Mutations in a minibinder against NADPH-dependent 7-cyano-7-deazaguanine reductase

Target sequence: MRFDVDGPEAVKPEIIETFPYWYAGSDAVITITTDEFVSVCPWSGLPDFATLTIEYIPGEQCIELKSLKYYLYTWRNVGMFYEHIINKLLQDLVDACAPRWMRITGDFSVRGGLHTKAQVEYGEKPHEKEFRS

Starting binder sequence: NEPTFEENVEHFQEDKDQGYIKSYIVYEDEDGRPVIEVNMNDGSILKVYRDDEGRPHFEYHLK

Predicted starting complex, target first:
Amino acid sequence: MRFDVDGPEAVKPEIIETFPYWYAGSDAVITITTDEFVSVCPWSGLPDFATLTIEYIPGEQCIELKSLKYYLYTWRNVGMFYEHIINKLLQDLVDACAPRWMRITGDFSVRGGLHTKAQVEYGEKPHEKEFRS
Amino acid sequence: NEPTFEENVEHFQEDKDQGYIKSYIVYEDEDGRPVIEVNMNDGSILKVYRDDEGRPHFEYHLK
Repeated sequence: MRFDVDGPEAVKPEIIETFPYWYAGSDAVITITTDEFVSVCPWSGLPDFATLTIEYIPGEQCIELKSLKYYLYTWRNVGMFYEHIINKLLQDLVDACAPRWMRITGDFSVRGGLHTKAQVEYGEKPHEKEFRS
Repeated sequence: NEPTFEENVEHFQEDKDQGYIKSYIVYEDEDGRPVIEVNMNDGSILKVYRDDEGRPHFEYHLK
């Protein structure tokens, strides 16, 4: 393990900005995708790349995309296992915008023939209930 | 159980093959130490080298 790798305290969720959502109550799903996510593998000490997909139904606030980009950049020297990364990403974004529902999917670069895909979810998606009734 | 320098090169070759980086080169610095220099998709440069104990170090040079 590299000792010059940052811990999760280097991540700066306070950078995330939001703006008022004019259509609170709408079930519209907003999807944000990026293939530029970088963190550090705790075992090798090398950068790991991922594609992130963030899906959410806003409450009163929408995520401002430029600030989200800068927030994600604070991860570049952070050494965490993928399972922990995806959970912290969800926690930070939920805390920032208070969505009705959010799902984050991380699709991490293949290493040694293993492909890790991790998914976490907050809240309950309204349309799934409607389809079941 | 630390990766070798060659394994570090393979790491970035995998990233290039998957489209996560544009390219990389390998060269020796002024002291004869091997360096992997990575051209990232956003134009930033990442340099990777090893210390005297064989541990990888890396630095980002943002554009």

The target is NADPH-dependent 7-cyano-7-deazaguanine reductase from a Bacillota bacterium, or possibly one domain of it, and the binder has 63 residues. The site on the target includes strands carrying the nonpolar Val38, Val40, Leu46, Pro47 and Phe49. It also takes in the helical residues Tyr73 and Arg76, and loops bearing Asp35, Glu36, Ser109, Val110 and Arg111. All structures and outcomes here are computed, and none comes from a binding experiment.

Each candidate is made from the best design so far, the incumbent, and compared with it. The starting design has no reliable placement on the target, so its residues cannot be assigned contacts.

The first candidate carries R55L, which puts a nonpolar residue in place of an arginine in the binder's fourth strand. Computed binding is essentially unchanged and the placement remains uncertain, so the mutation is not kept.

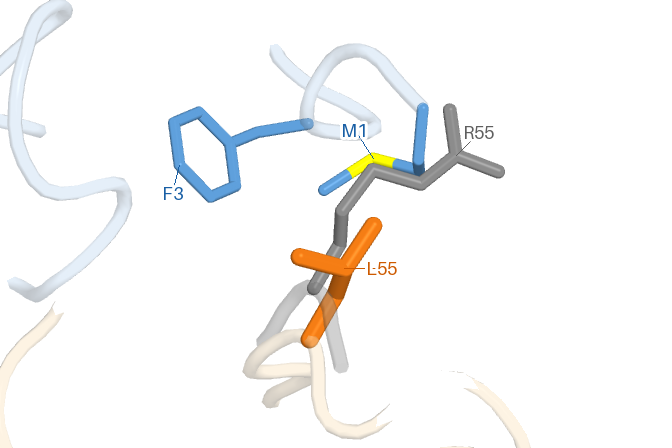
R55L is shown with the old side chain in gray, the new one in orange, and target Met1 and Phe3 in blue. Here and below, any dashes link polar atoms that lie close in one sampled model; some don't hold up in repeat predictions, and the text doesn't count them.

P3G loosens the binder's N-terminal loop, while E14K reverses a charge in its first helix. The pair is a predicted loss. Without a dependable complex, neither mutation can be singled out.

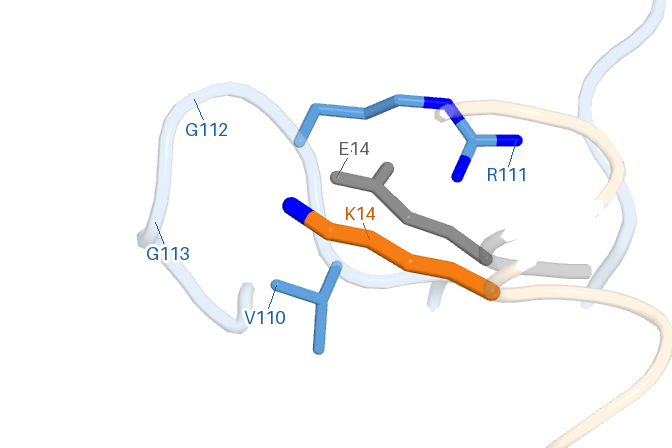
E14K is shown with target Val110, Arg111, Gly112 and Gly113.

N1H changes the binder's first residue, and F58M trades an aromatic ring in the fourth strand for a flexible side chain. Together they are predicted to be harmless, but bring no gain and are dropped. The binder's position is still unresolved.

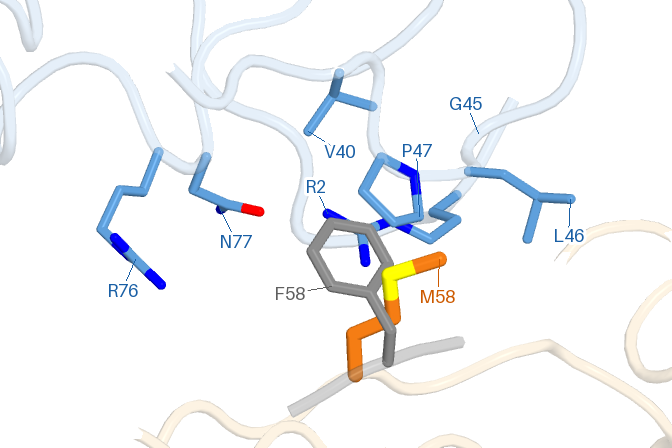
F58M appears with target residues including Val40, Leu46 and Pro47.

V48I adds a carbon to a side chain in the binder's third strand. Computed binding goes down, and there are no trustworthy contacts to explain why.

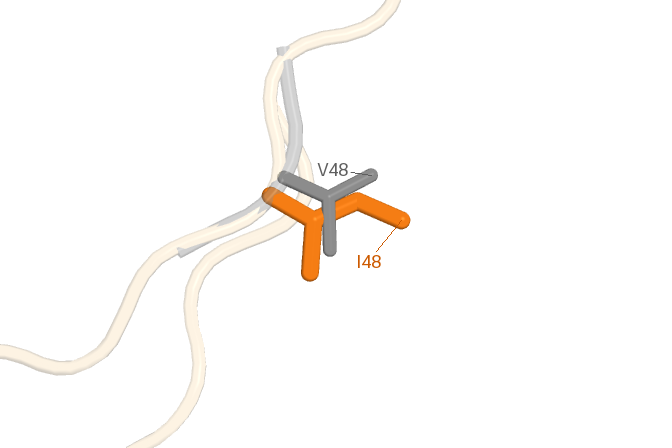
V48I is shown with the old binder laid onto the new pose.

The next candidate alters the binder's first helix twice, replacing an amide with a nonpolar group in N8L and removing a charge in E14S. It is a poorer predicted binder, for reasons its uncertain placement leaves open.

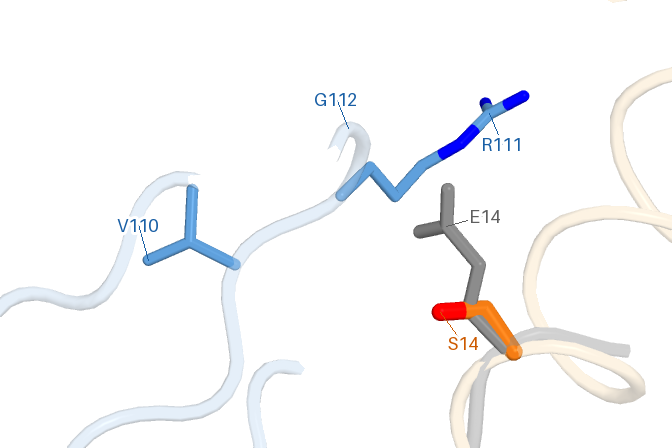
E14S is drawn with target Val110, Arg111 and Gly112.

M40L puts a branched side chain in the binder's second strand, and F58Y adds a hydroxyl in the fourth. The combination is predicted to be harmful. Both changes are conservative, and no reliable interface shows which matters.

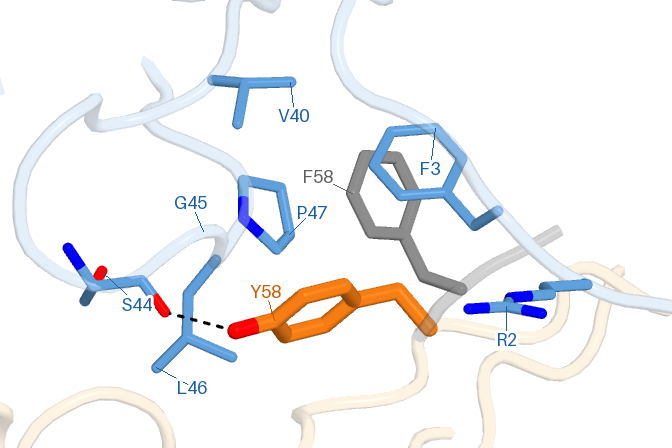
F58Y appears with target residues including Val40, Leu46 and Pro47.

F58S replaces the same binder ring with a small polar group. Computed binding stays about level, and the starting design remains the incumbent. With neither design convincingly docked, this says little about what Phe58 could do in a formed interface.

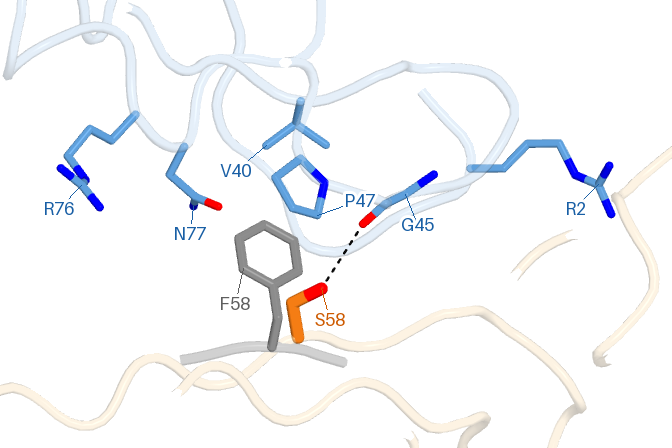
F58S is shown with target residues including Val40, Gly45 and Pro47.

N1R adds a positive charge at the binder's N terminus, and D15L removes a negative one from its first helix. This candidate is less likely to bind, by the model. It also lacks a settled position, leaving the cause unknown.

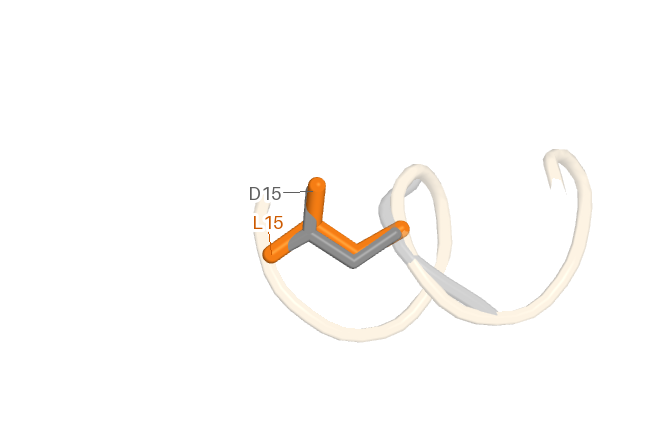
D15L is shown with the old binder superposed on the new pose.

E2N exchanges an acid for a shorter, neutral amide in the binder's N-terminal loop. The result is a predicted gain and becomes the incumbent. The binder now has a defined position, although Asn2 only grazes target Phe3. So slight a contact does not explain the improvement, which may be an indirect effect of removing the charge.

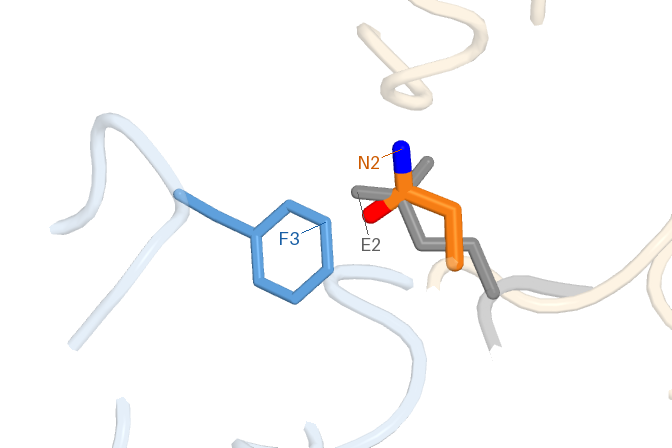
E2N is drawn with target Phe3.

Q18L and R55K are tried together. In the incumbent's first helix, Gln18 lies against target Ser109 and Val110, hydrogen bonding to the serine and to the valine's backbone, while binder Arg55 just brushes target Arg2. Computed binding goes down sharply, and the placement becomes unreliable. A nonpolar leucine may suit the polar groups of this target loop poorly, but its effect cannot be separated from that of R55K.

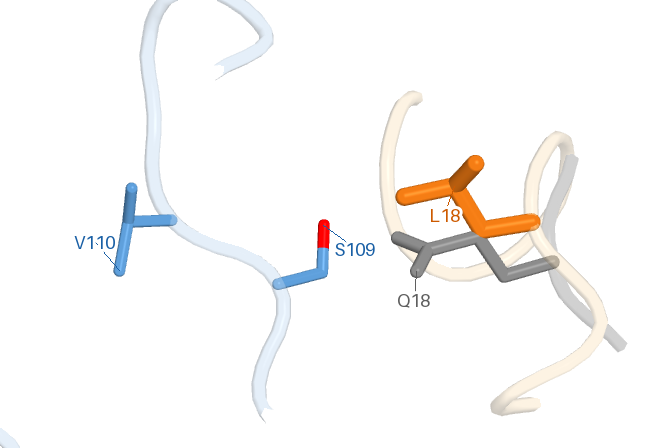
Q18L is shown with target Ser109 and Val110.

P56W replaces a proline in the binder's fourth strand that rests on target Phe3. The mutation is predicted to be harmful. No dependable complex remains, so the contacts give no explanation, though the much larger indole may be hard to accommodate.

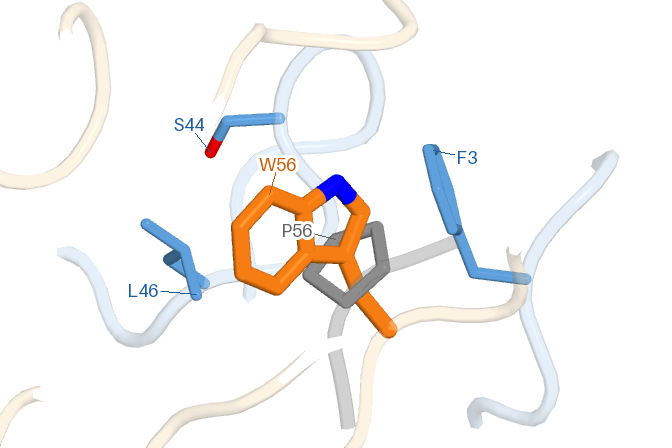
P56W is laid onto the earlier design's pose, with target Phe3, Ser44 and Leu46.

H11D changes a histidine in the binder's first helix that touches target Leu46 and Arg111 and hydrogen bonds to Arg111 and the Pro47 backbone. The candidate is a better predicted binder, and the mutation is carried forward. Asp11 forms a salt bridge with target Arg111. Binder Glu14 gives up its own bridge to that arginine and its hydrogen bond to the target Gly112 backbone, settling against target Val110, while binder Phe58 gains contact with target Leu46. Position 11 may be the better place from which to pair an acid with Arg111, and the new packing may also help.

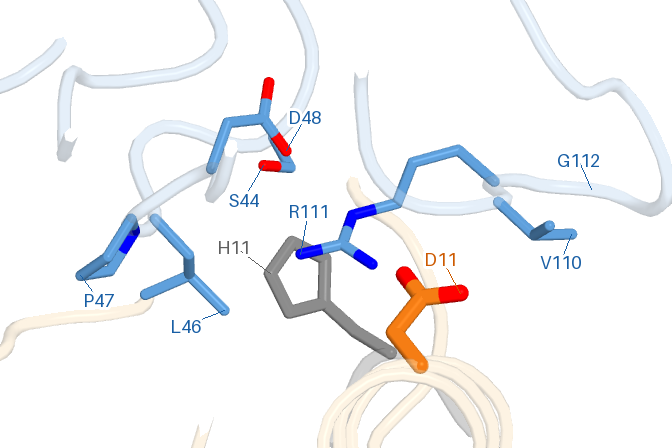
H11D appears with target residues including Leu46, Pro47 and Arg111.

The next candidate combines Q18S with S44D. Binder Gln18 hydrogen bonds to target Ser109 and contacts Val110, whereas binder Ser44, in the third strand, hardly reaches target Arg76. Computed binding goes up, and both mutations join the incumbent. Asp44 makes a salt bridge with Arg76, and Ser18 has no persistent target contact. Elsewhere, binder Phe12 gains contact with target Phe49, binder Asn8 leaves target Leu46, and binder Tyr20 shifts its hydrogen bonds from target Thr51 to Asp107 and the Phe108 backbone. The new charge pair is a plausible cause, but neither mutation is tested alone. The Gln18 contacts are evidently dispensable in this setting.

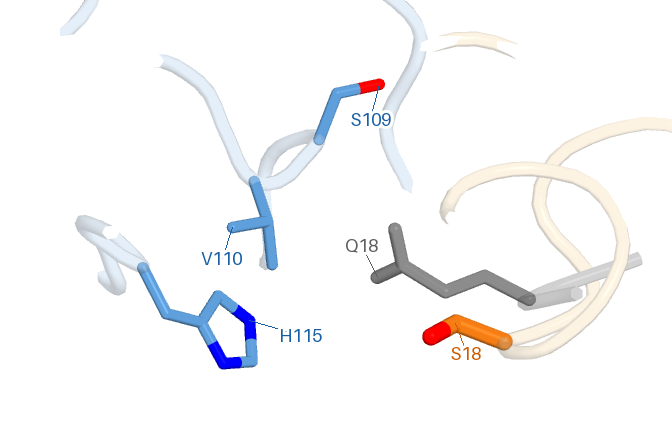
Q18S is shown with target Ser109, Val110 and His115.

F12V shrinks the binder helix residue that now lies against target Phe49. This is a predicted loss. Val12 makes no lasting contact with the target, and the binder sits differently. Valine is probably too short to stand in for the ring, and its branched shape is also less favorable in a helix.

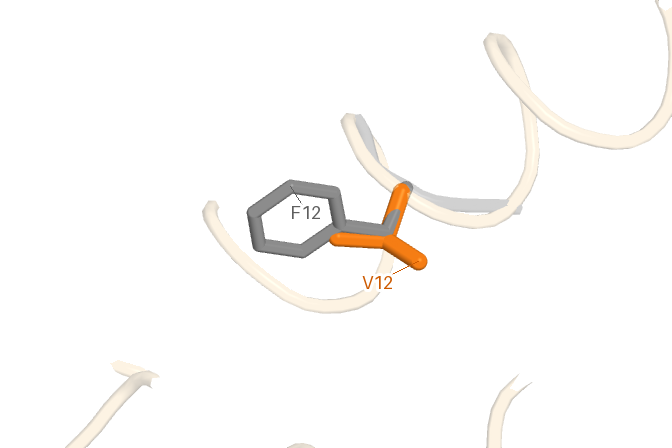
F12V is shown with the old binder laid onto the new pose.

D42M removes an acid from a binder loop. Asp42 forms a salt bridge with target Arg76, but also sits against the like-charged target Glu36. The candidate is a much poorer predicted binder. Met42 touches target Glu36 and Tyr73, and the bridge is gone. The attraction to Arg76 appears to be worth more than the added packing or any relief from repulsion.

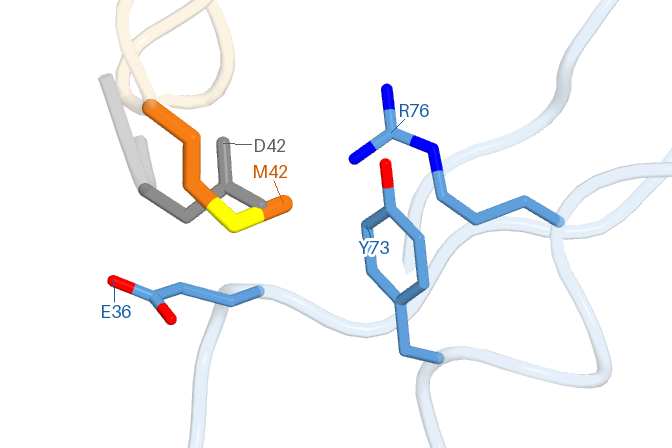
D42M is drawn with target Glu36, Tyr73 and Arg76.

Y20L alters a binder loop tyrosine that contacts target Phe49, Ala50, Phe108 and Ser109 and hydrogen bonds to Asp107, His115 and the Phe108 backbone. The mutation is predicted to be helpful and is kept. Leu20 makes none of those hydrogen bonds, fitting instead against target Phe49, Ala50, Thr51 and Ser109. A compact nonpolar side chain may match this surface better. Hydrogen bonds at an interface replace bonds to water, so those of the tyrosine may have contributed little overall.

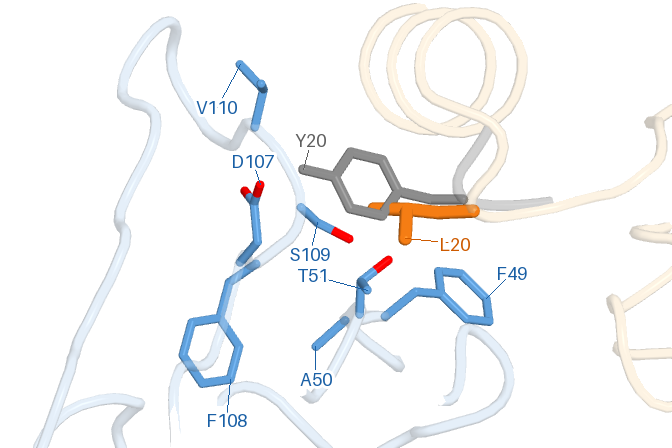
Y20L appears with target residues including Phe49, Ala50, Thr51 and Ser109.

D15H replaces an aspartate in the binder's first helix that touches target Phe49, hydrogen bonds to Ser109 and forms a salt bridge with Arg111. By the model, this candidate is far less likely to bind. The binder adopts another orientation, with His15 against target Trp22. A bulkier, largely neutral histidine presumably cannot sustain the polar contacts that help hold the helix in place.

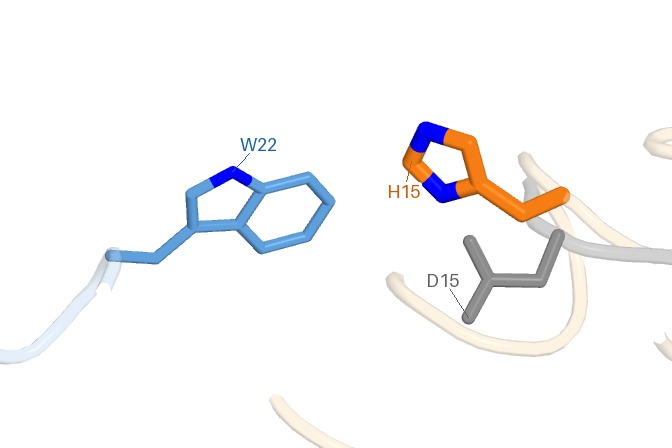
D15H is shown with target Trp22, the old binder being laid onto the new pose.

D42W puts a large aromatic residue in place of the binder loop aspartate, which still contacts target Glu36 and pairs with Arg76. A large predicted loss follows, and the binder can no longer be placed reliably. Methionine and tryptophan differ in shape but both lack the negative charge, which points to the missing salt bridge as a shared cause, although their greater size may contribute.

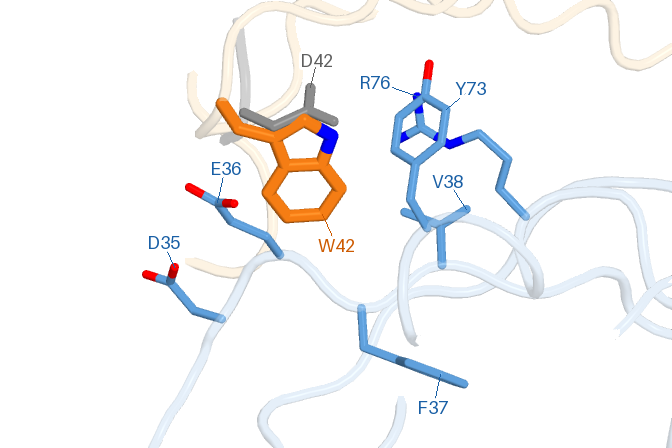
D42W is laid onto the earlier design's pose, with target residues including Glu36, Tyr73 and Arg76.

I21R introduces a long, charged side chain where a binder loop isoleucine leans on target Phe49. Computed binding drops steeply, and the incumbent stands. The candidate has no dependable contacts to inspect, but arginine probably disrupts the nonpolar cluster around that ring.

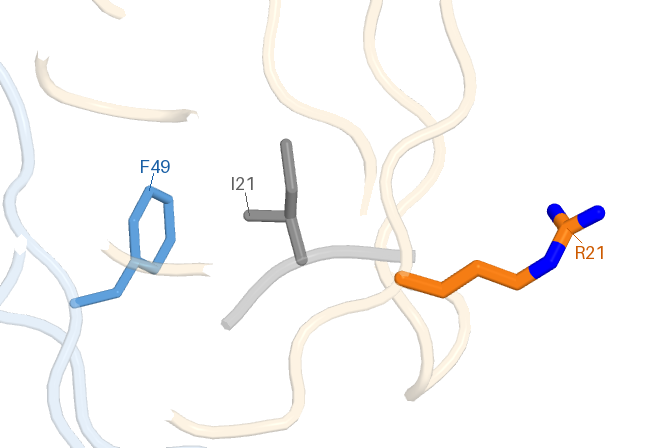
I21R is laid onto the earlier design's pose, with target Phe49.

The best design overall carries E2N, H11D, Q18S, Y20L and S44D. It is a far better predicted binder than the starting design, and its interface is modelled with confidence.

Best binder sequence: NNPTFEENVEDFQEDKDSGLIKSYIVYEDEDGRPVIEVNMNDGDILKVYRDDEGRPHFEYHLK

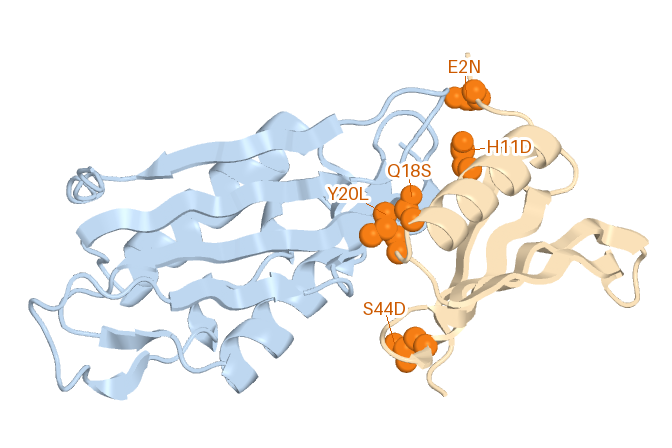
The whole complex is shown with the target in pale blue, the binder in pale orange, and side chains that differ from the start as orange spheres.

Against this target, the predictions favor nonpolar packing around Phe49, supported by acids that meet Arg111 and Arg76. Binder Asp11 and Asp15 both contact target Arg111, with Asp15 holding the salt bridge in the best design, and binder Asp42 and Asp44 both pair with target Arg76. Single mutations support aspartate at positions 11, 15 and 42, while the evidence for Asp44 is shared with Ser18. Target Phe49 is covered by binder Phe12, Leu20, Ile21 and Met40. Here the model prefers an aromatic ring to valine at position 12, leucine to tyrosine at 20, and isoleucine to arginine at 21.

Binder Leu46, Val48, Pro56, Phe58 and Tyr60 extend the packing over target Val38, Val40, Leu46 and Pro47. Nonpolar or aromatic side chains appear to suit these positions, although only Pro56 is tested in a reliably placed binder. The predictions also favor asparagine over glutamate at binder position 2, for reasons the contacts leave unclear. They argue against removing the acids at binder positions 15 and 42, shrinking Phe12, bringing a positive charge to position 21, or putting a bulky ring in place of Pro56.